User: The target is a plastocyanin/azurin family copper-binding protein from Halobacteria.

Target sequence: MNHETLSRRTVVRLAGTATAAALVAGCIGDDDGGNTDPEAWEDVDEIVLEGHTSDGWTGVEPDAIADVENPTLVLFAGREYEITWENADGATHNIALWDDGGDPLERTEGMDDEGETQTLTFEATAEMVEYVCEWHVGPMQGDLEIHDE

Starting minibinder: QSLEEIIEEIIIIVAIIYKEIEEIFFEEIREIMEALHNTDDEEEKEYLKERYEEVKEEYLEVRRFFRRLLKELAQ

Folding the sequences together gives this model.
């Protein structure tokens, strides 16, 4: 790890900007998740994403997540959903729905065909907390916000 | 240097260290998953699945620790 190159001057420069708050938000997963108003999600049953290693998951549908990186998906427990994702870069990806311990409640096989899609059909449950690519956990993870009906 | 400036410097250093540690985990996870995808050997698959779960658990513990620390420092 090349940590000894951090100087007091570099740290002070970063601390003197709004960047510290943005750094923390990015680190703790408190980024812009799109429109998370439950009313915007009441009639949604199909979700469309693009998967890219460097840009993460990019929202396509519904409008609540259009062009949002690693959007928050607001789902209602007990309802059936479809997530369709397109492989945007040809790296190997899947989509998995993890519980709080990182255990996959749902998962697809890996797929590495640029431009191809996979669809995951599932019933939303309160245990679901995030969706991830199990190859690229860091850059490709977003929150599942599960509401009671 | 004020106390607030010192705390902000610590936050930035902690965040940078955390991101560097994350990258080590992400590279290891990616390598395990690629090896798992490319093997036909059932014994190797089982070993790699166990390795993946171990590395994932360590990553998630580190993530929880750093996220809690950063939230506390930022308050």
């Amino acid at each position: 790890m090349n940590h000894e190159t951090l100087s007091r001057r570099t740290v002070v420069r970063l601390a003197g900007t709004a960047t510290a708050a943005a750094l923390v938000a990015g680190c703790i997963g408190d980024d812009d998740g799109g429109n998370t108003d439950p009313e915007a999600w009441e009639d949604v049953d199909e979700i469309v994403l693009e998967g890219h290693t460097s840009d993460g998951w990019t929202g396509v549908e519904p409008d609540a997540i259009a062009d949002v990186e690693n959007p928050t998906l607001v789902l209602f427990a007990g309802r059936e959903y479809e997530i369709t994702w397109e492989n945007a870069d040809g790296a190997t990806h899947n989509i998995a729905l993890w519980d709080d311990g990182g255990d996959p409640l749902e998962r697809t096989e890996g797929m590495d065909d640029e431009g191809e899609t996979q669809t995951l059909t599932f019933e939303a449950t309160a245990e679901m907390v995030e969706y991830v690519c199990e190859w690229h956990v860091g850059p490709m993870q977003g929150d599942l916000e599960i509401h009671d009906e | 240097q004020s106390l607030e400036e010192i705390i902000e410097e610590i936050i930035i250093i902690v965040a940078i260290i955390y991101k560097e540690i994350e990258e080590i985990f992400f590279e290891e996870i990616r390598e395990i998953m690629e090896a798992l995808h490319n093997t036909d050997d059932e014994e190797e698959k089982e070993y790699l699945k166990e390795r993946y779960e171990e590395v994932k658990e360590e990553y998630l513990e580190v993530r929880r620790f750093f996220r809690r620390l950063l939230k506390e420092l930022a308050q």

How does the binder sit?

Expert: It lays two helices against the target. The first meets a largely hydrophobic stretch from target Val11 to Cys27, then the loop around target Trp135 and Gly138. The second reaches target Trp98, Glu130 and Gln141 and finishes beside Ile28. All structures and binding changes here are computed, and none has been checked by measurement.

User: Does the binder substitution Y59L reduce affinity for the target?

Expert: Yes, it is predicted to. Tyr59 rests against target Val137 and hydrogen-bonds to Gln141. Leucine, shorter and without a hydroxyl, keeps no steady contact. The pose shifts, and binder Lys19 and Arg67 lose their hold around target Cys27. The starting design remains the parent sequence.

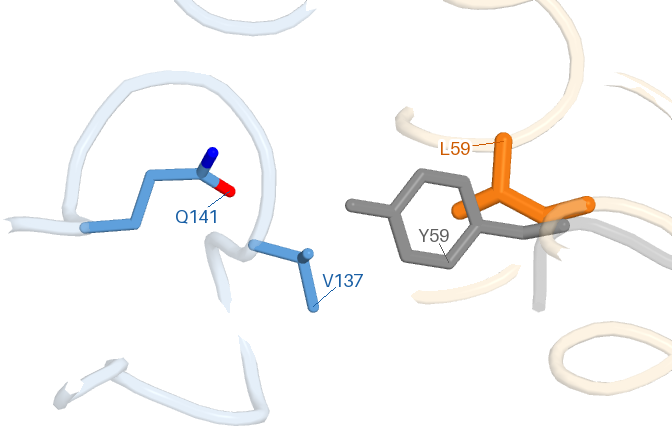
Y59L beside target Val137 and Gln141, with the old side chain gray, the new one orange and target residues blue. Dashes in these pictures mark polar contacts in a single prediction; only those that persist from model to model count as bonds in the text.

User: Would I13Y be a gain or a loss?

Expert: Neither, by prediction. Ile13 touches target Val11, whereas tyrosine lies against target Arg8 and hydrogen-bonds to it. Binder Ile12 picks up Val11, but Tyr59 loses target Val137. These trades seem to cancel, so Ile13 stays.

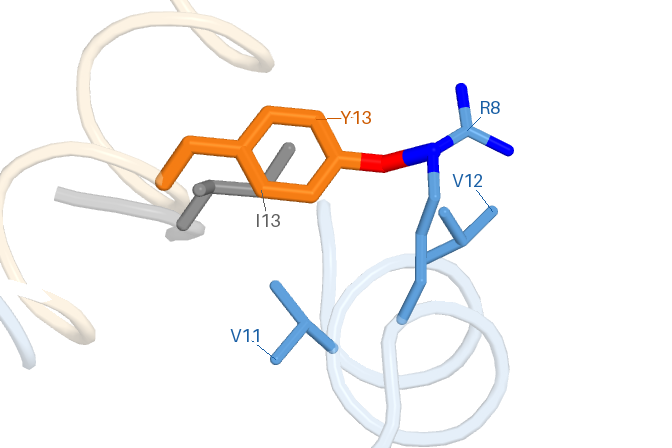
I13Y with target Arg8, Val11 and Val12.

User: Is Y59H likely to strengthen binding?

Expert: No, it is expected to weaken it greatly. No reliable pose emerges, so there are no new contacts to read. Since leucine also falls short, the site probably needs tyrosine's combination of a large ring for target Val137 and a far-reaching hydroxyl for Gln141.

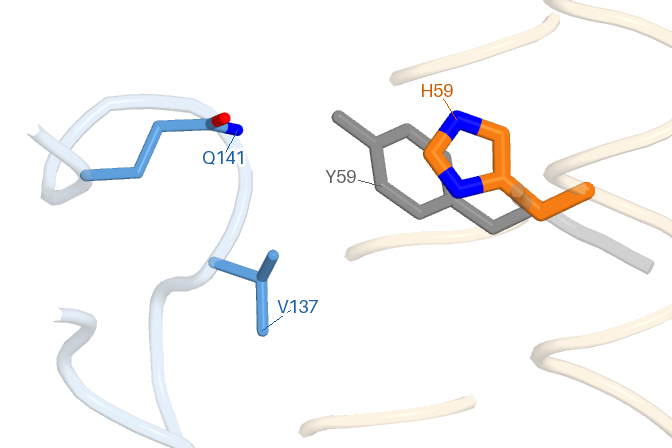
Y59H with target Val137 and Gln141.

User: What does R67H do to affinity?

Expert: It lowers the predicted affinity. Like arginine, histidine hydrogen-bonds to the backbone of target Cys27 and touches Ile28, so the local contacts don't explain the drop. The cost may lie elsewhere: binder Tyr59 loses its bond to target Gln141, and binder Lys56 ends up near the similarly charged target Arg107.

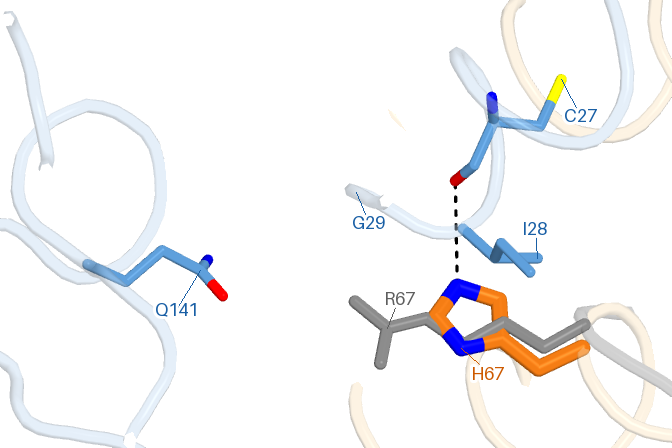
R67H with target Cys27, Ile28, Gly29 and Gln141.

User: Does H37R reduce affinity?

Expert: Yes, in the prediction it does. His37 leans on target Trp135, while the arginine variant has no dependable pose. A flexible, charged chain may suit that spot less than a ring does, though that is only an inference.

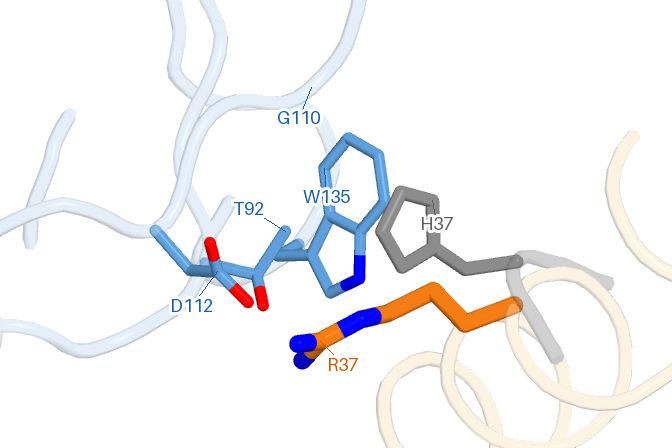
H37R laid onto the earlier design's pose, with target Thr92, Gly110, Asp112 and Trp135.

User: Is Y52K a gain or a loss for binding?

Expert: A predicted loss. Tyr52 hydrogen-bonds to the backbone of target Glu134. Lysine gives up that bond and brings a positive charge close to target Arg107, which probably repels it. The parent sequence is still the starting design.

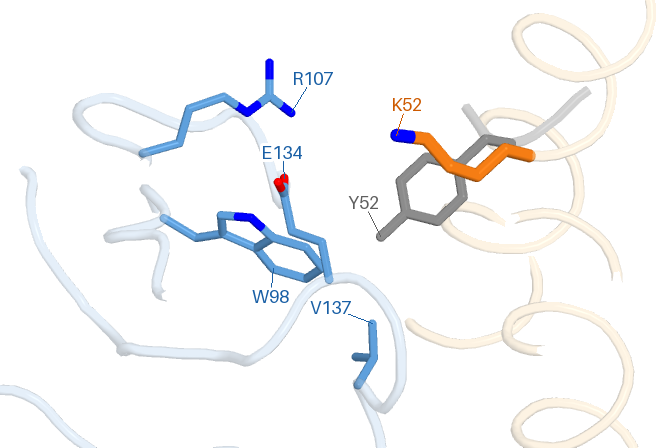
Y52K with target Trp98, Arg107, Glu134 and Val137.

User: Is F26N likely to strengthen binding?

Expert: Yes, the predicted gain is large. Phe26 lies against target Gly138 and Pro139, whereas asparagine hydrogen-bonds to the Gly138 backbone. Glycine has no side chain to shield its backbone, so a small polar partner plausibly fits better than a bulky ring.

Other contacts appear too: binder Glu22 meets target Gly138, binder Leu60 meets target Trp98, and binder Arg67 bonds to target Gln141. The parent sequence now carries F26N.

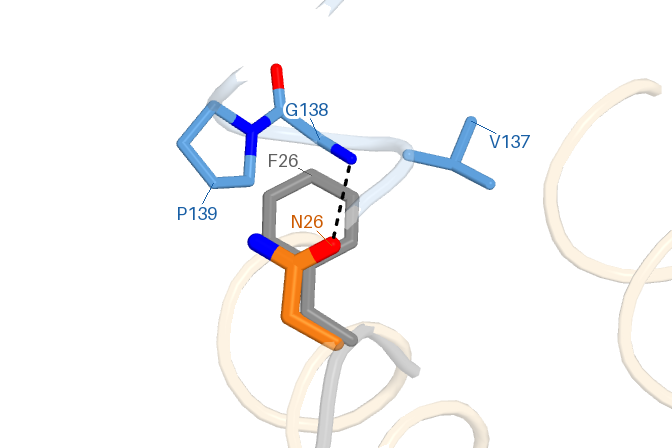
F26N with target Val137, Gly138 and Pro139.

User: What does I16M do in the next round?

Expert: Nothing meaningful; computed affinity holds steady. Ile16 touches target Leu6, and methionine extends to Leu14 as well, while binder Met33 gains contact with target Glu134. Either hydrophobic side chain appears adequate, and Ile16 is kept.

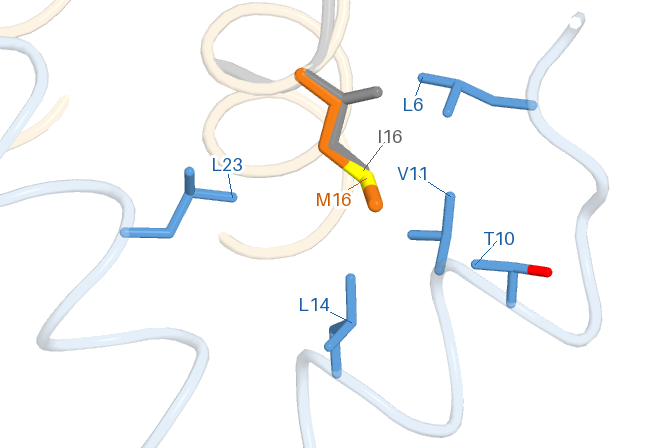
I16M with target Leu6, Thr10, Val11, Leu14 and Leu23.

User: Does K19M reduce affinity?

Expert: No, the prediction leaves it about where it is. Lys19 sits against target Cys27, and methionine moves to target Thr19 and Leu23. Neighbors swap partners too, with binder Tyr18 going from target Cys27 to Leu23. This hydrophobic stretch seems to accept several arrangements, and the substitution is not carried forward.

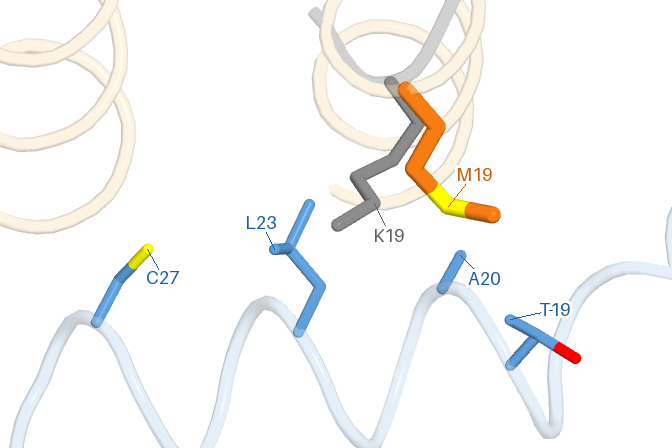
K19M with target Thr19, Ala20, Leu23 and Cys27.

User: Would L70I be a gain or a loss?

Expert: Neither one, as modelled. Leu70 touches target Cys27 and Ile28. Isoleucine keeps only Ile28, while binder Ile11 gains target Val24. The side chain is still hydrophobic and the same size, which may be enough. Leu70 stays.

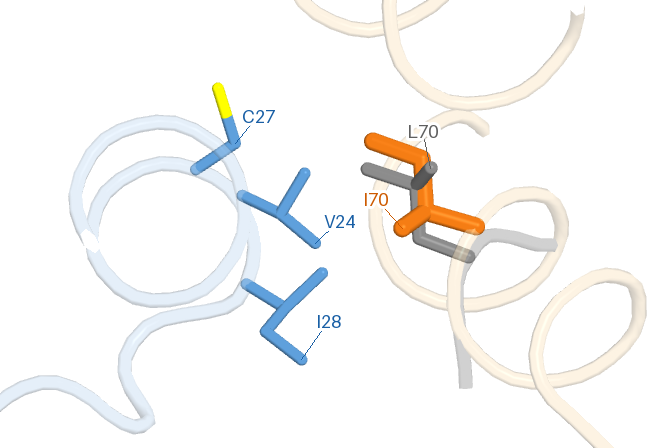
L70I with target Val24, Cys27 and Ile28.

User: Is E20R likely to strengthen binding?

Expert: No, it is predicted to be neutral. Neither glutamate nor arginine makes lasting contact with the target here, which probably explains why reversing the charge matters so little. Glu20 is retained.

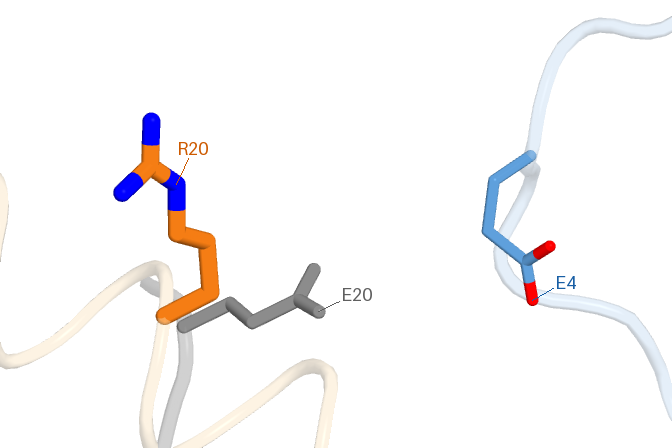
E20R with target Glu4.

User: What does E22P do to affinity?

Expert: It lowers it sharply in the prediction. Glu22 rests against target Gly138, and with proline no trustworthy pose is found. Proline lacks the backbone NH that a helix needs, so it may distort the first helix as well as remove that contact.

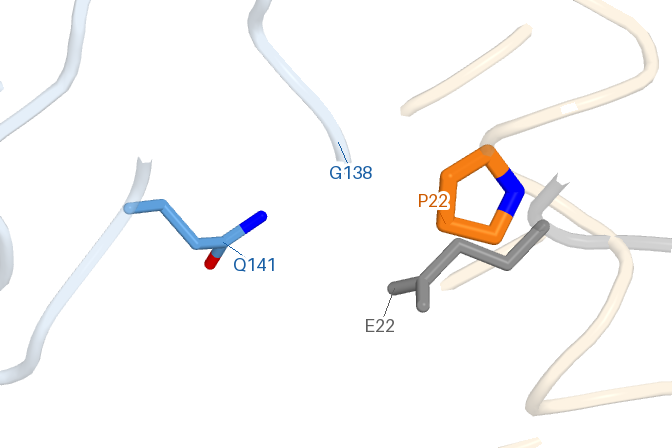
E22P with target Gly138 and Gln141.

User: Does L70R reduce affinity?

Expert: Yes, it is expected to. Arginine keeps target Ile28 and loses Cys27, as isoleucine does, but now binder Arg67 and Lys71 also come away from Ile28, and binder Ala15 from target Leu23. A long, charged side chain probably unsettles this hydrophobic patch. The parent sequence still carries only F26N.

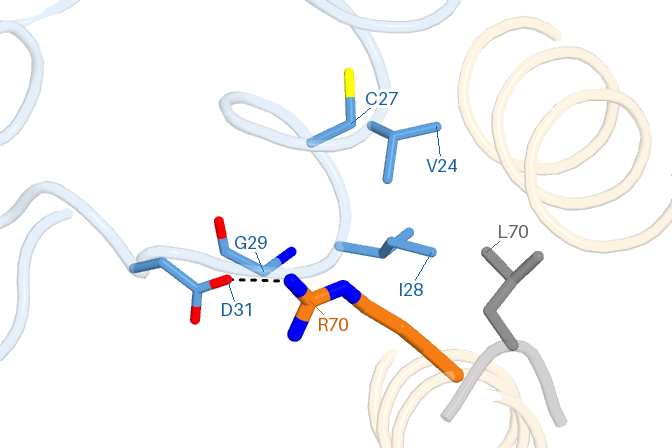
L70R with target Val24, Cys27, Ile28, Gly29 and Asp31.

User: Would H37Y be a gain or a loss?

Expert: A predicted gain. In the current parent sequence, His37 only grazes target Thr92 and Asp112. Tyrosine settles against target Thr92, Gly110 and Trp135. Binder Glu34 also gains a hydrogen bond to Thr92 and contact with Trp135, and binder Met33 meets target Glu134.

Given the arginine result, a larger aromatic ring seems to help where length alone does not. H37Y joins F26N in the parent sequence.

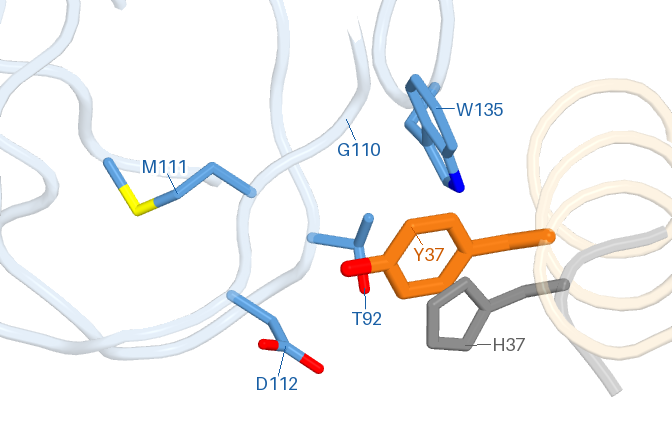
H37Y with target Thr92, Gly110, Met111, Asp112 and Trp135.

User: Is E22R likely to strengthen binding?

Expert: No, predicted binding is much weaker. Arginine leaves target Gly138 and hydrogen-bonds to the backbone of Cys27. The pose moves, separating binder Ala15 from target Leu23 and binder Lys19 from target Cys27, and breaking the bond from binder Arg63 to target Gln141. Taken with proline, this suggests Glu22 helps seat the helix, a role the new bond cannot replace.

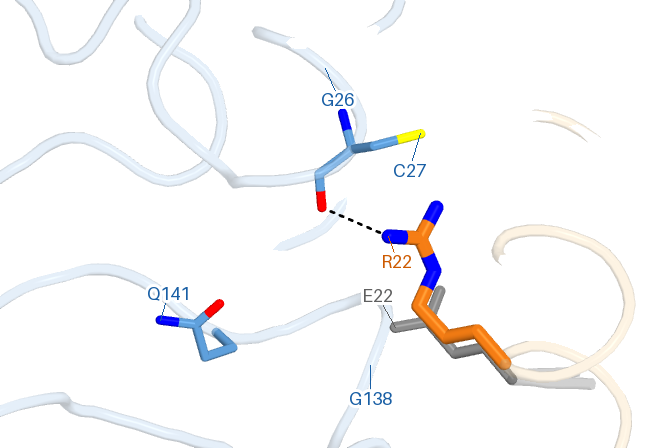
E22R with target Gly26, Cys27, Gly138 and Gln141.

User: What does L60V do to affinity?

Expert: It lowers the computed affinity. Leu60 lies against target Trp98, while the shorter valine only brushes that ring and the adjoining loop. Binder Arg64 gains a bond to the backbone of target Asp100, but binder Glu34 and Tyr52 lose theirs to target Thr92 and Glu134, and binder Lys56 nears target Arg107. Leucine's reach appears to matter, so it stays.

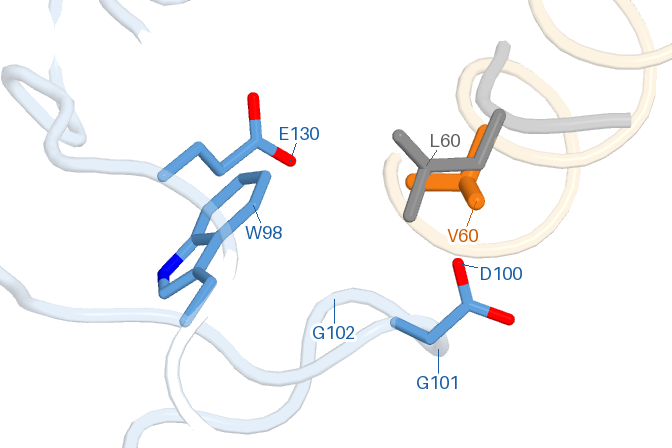
L60V with target Trp98, Asp100, Gly101, Gly102 and Glu130.

User: Which design comes out best overall?

Expert: The one carrying F26N and H37Y. It is predicted to bind far better than the start, and its interface is modelled with confidence.

Final sequence: QSLEEIIEEIIIIVAIIYKEIEEIFNEEIREIMEALYNTDDEEEKEYLKERYEEVKEEYLEVRRFFRRLLKELAQ

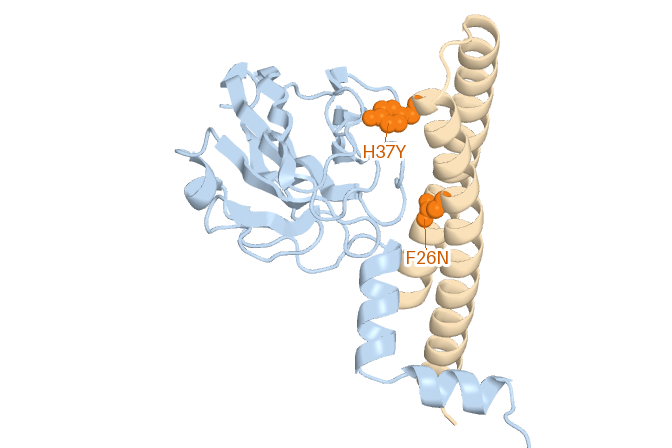
The whole final complex, with the target pale blue, the binder pale orange and side chains that differ from the start as orange spheres.

User: So what does this target want from a binder?

Expert: On the binder's first helix, the predictions favor a small hydrogen-bonding side chain, Asn26, for the backbone of target Gly138, with Glu22 kept alongside. They also favor a large aromatic ring, Tyr37, against target Thr92, Gly110 and Trp135.

On the second helix, they favor Tyr52 for the backbone of target Glu134, Tyr59 for target Val137 and Gln141, and leucine's reach at position 60 for target Trp98. Arg67 suits the area around target Cys27 and Gln141, and position 70 prefers a hydrophobic side chain beside target Ile28. Binder Arg63 forms a salt bridge with target Glu130, though no substitution tests it. Binder positions 13, 16, 19 and 20 tolerate the changes tried without predicted benefit.

The predictions argue against proline or arginine at binder position 22, arginine at 37 or 70, shorter side chains at 59, 60 or 67, and a positive charge at 52, close to target Arg107.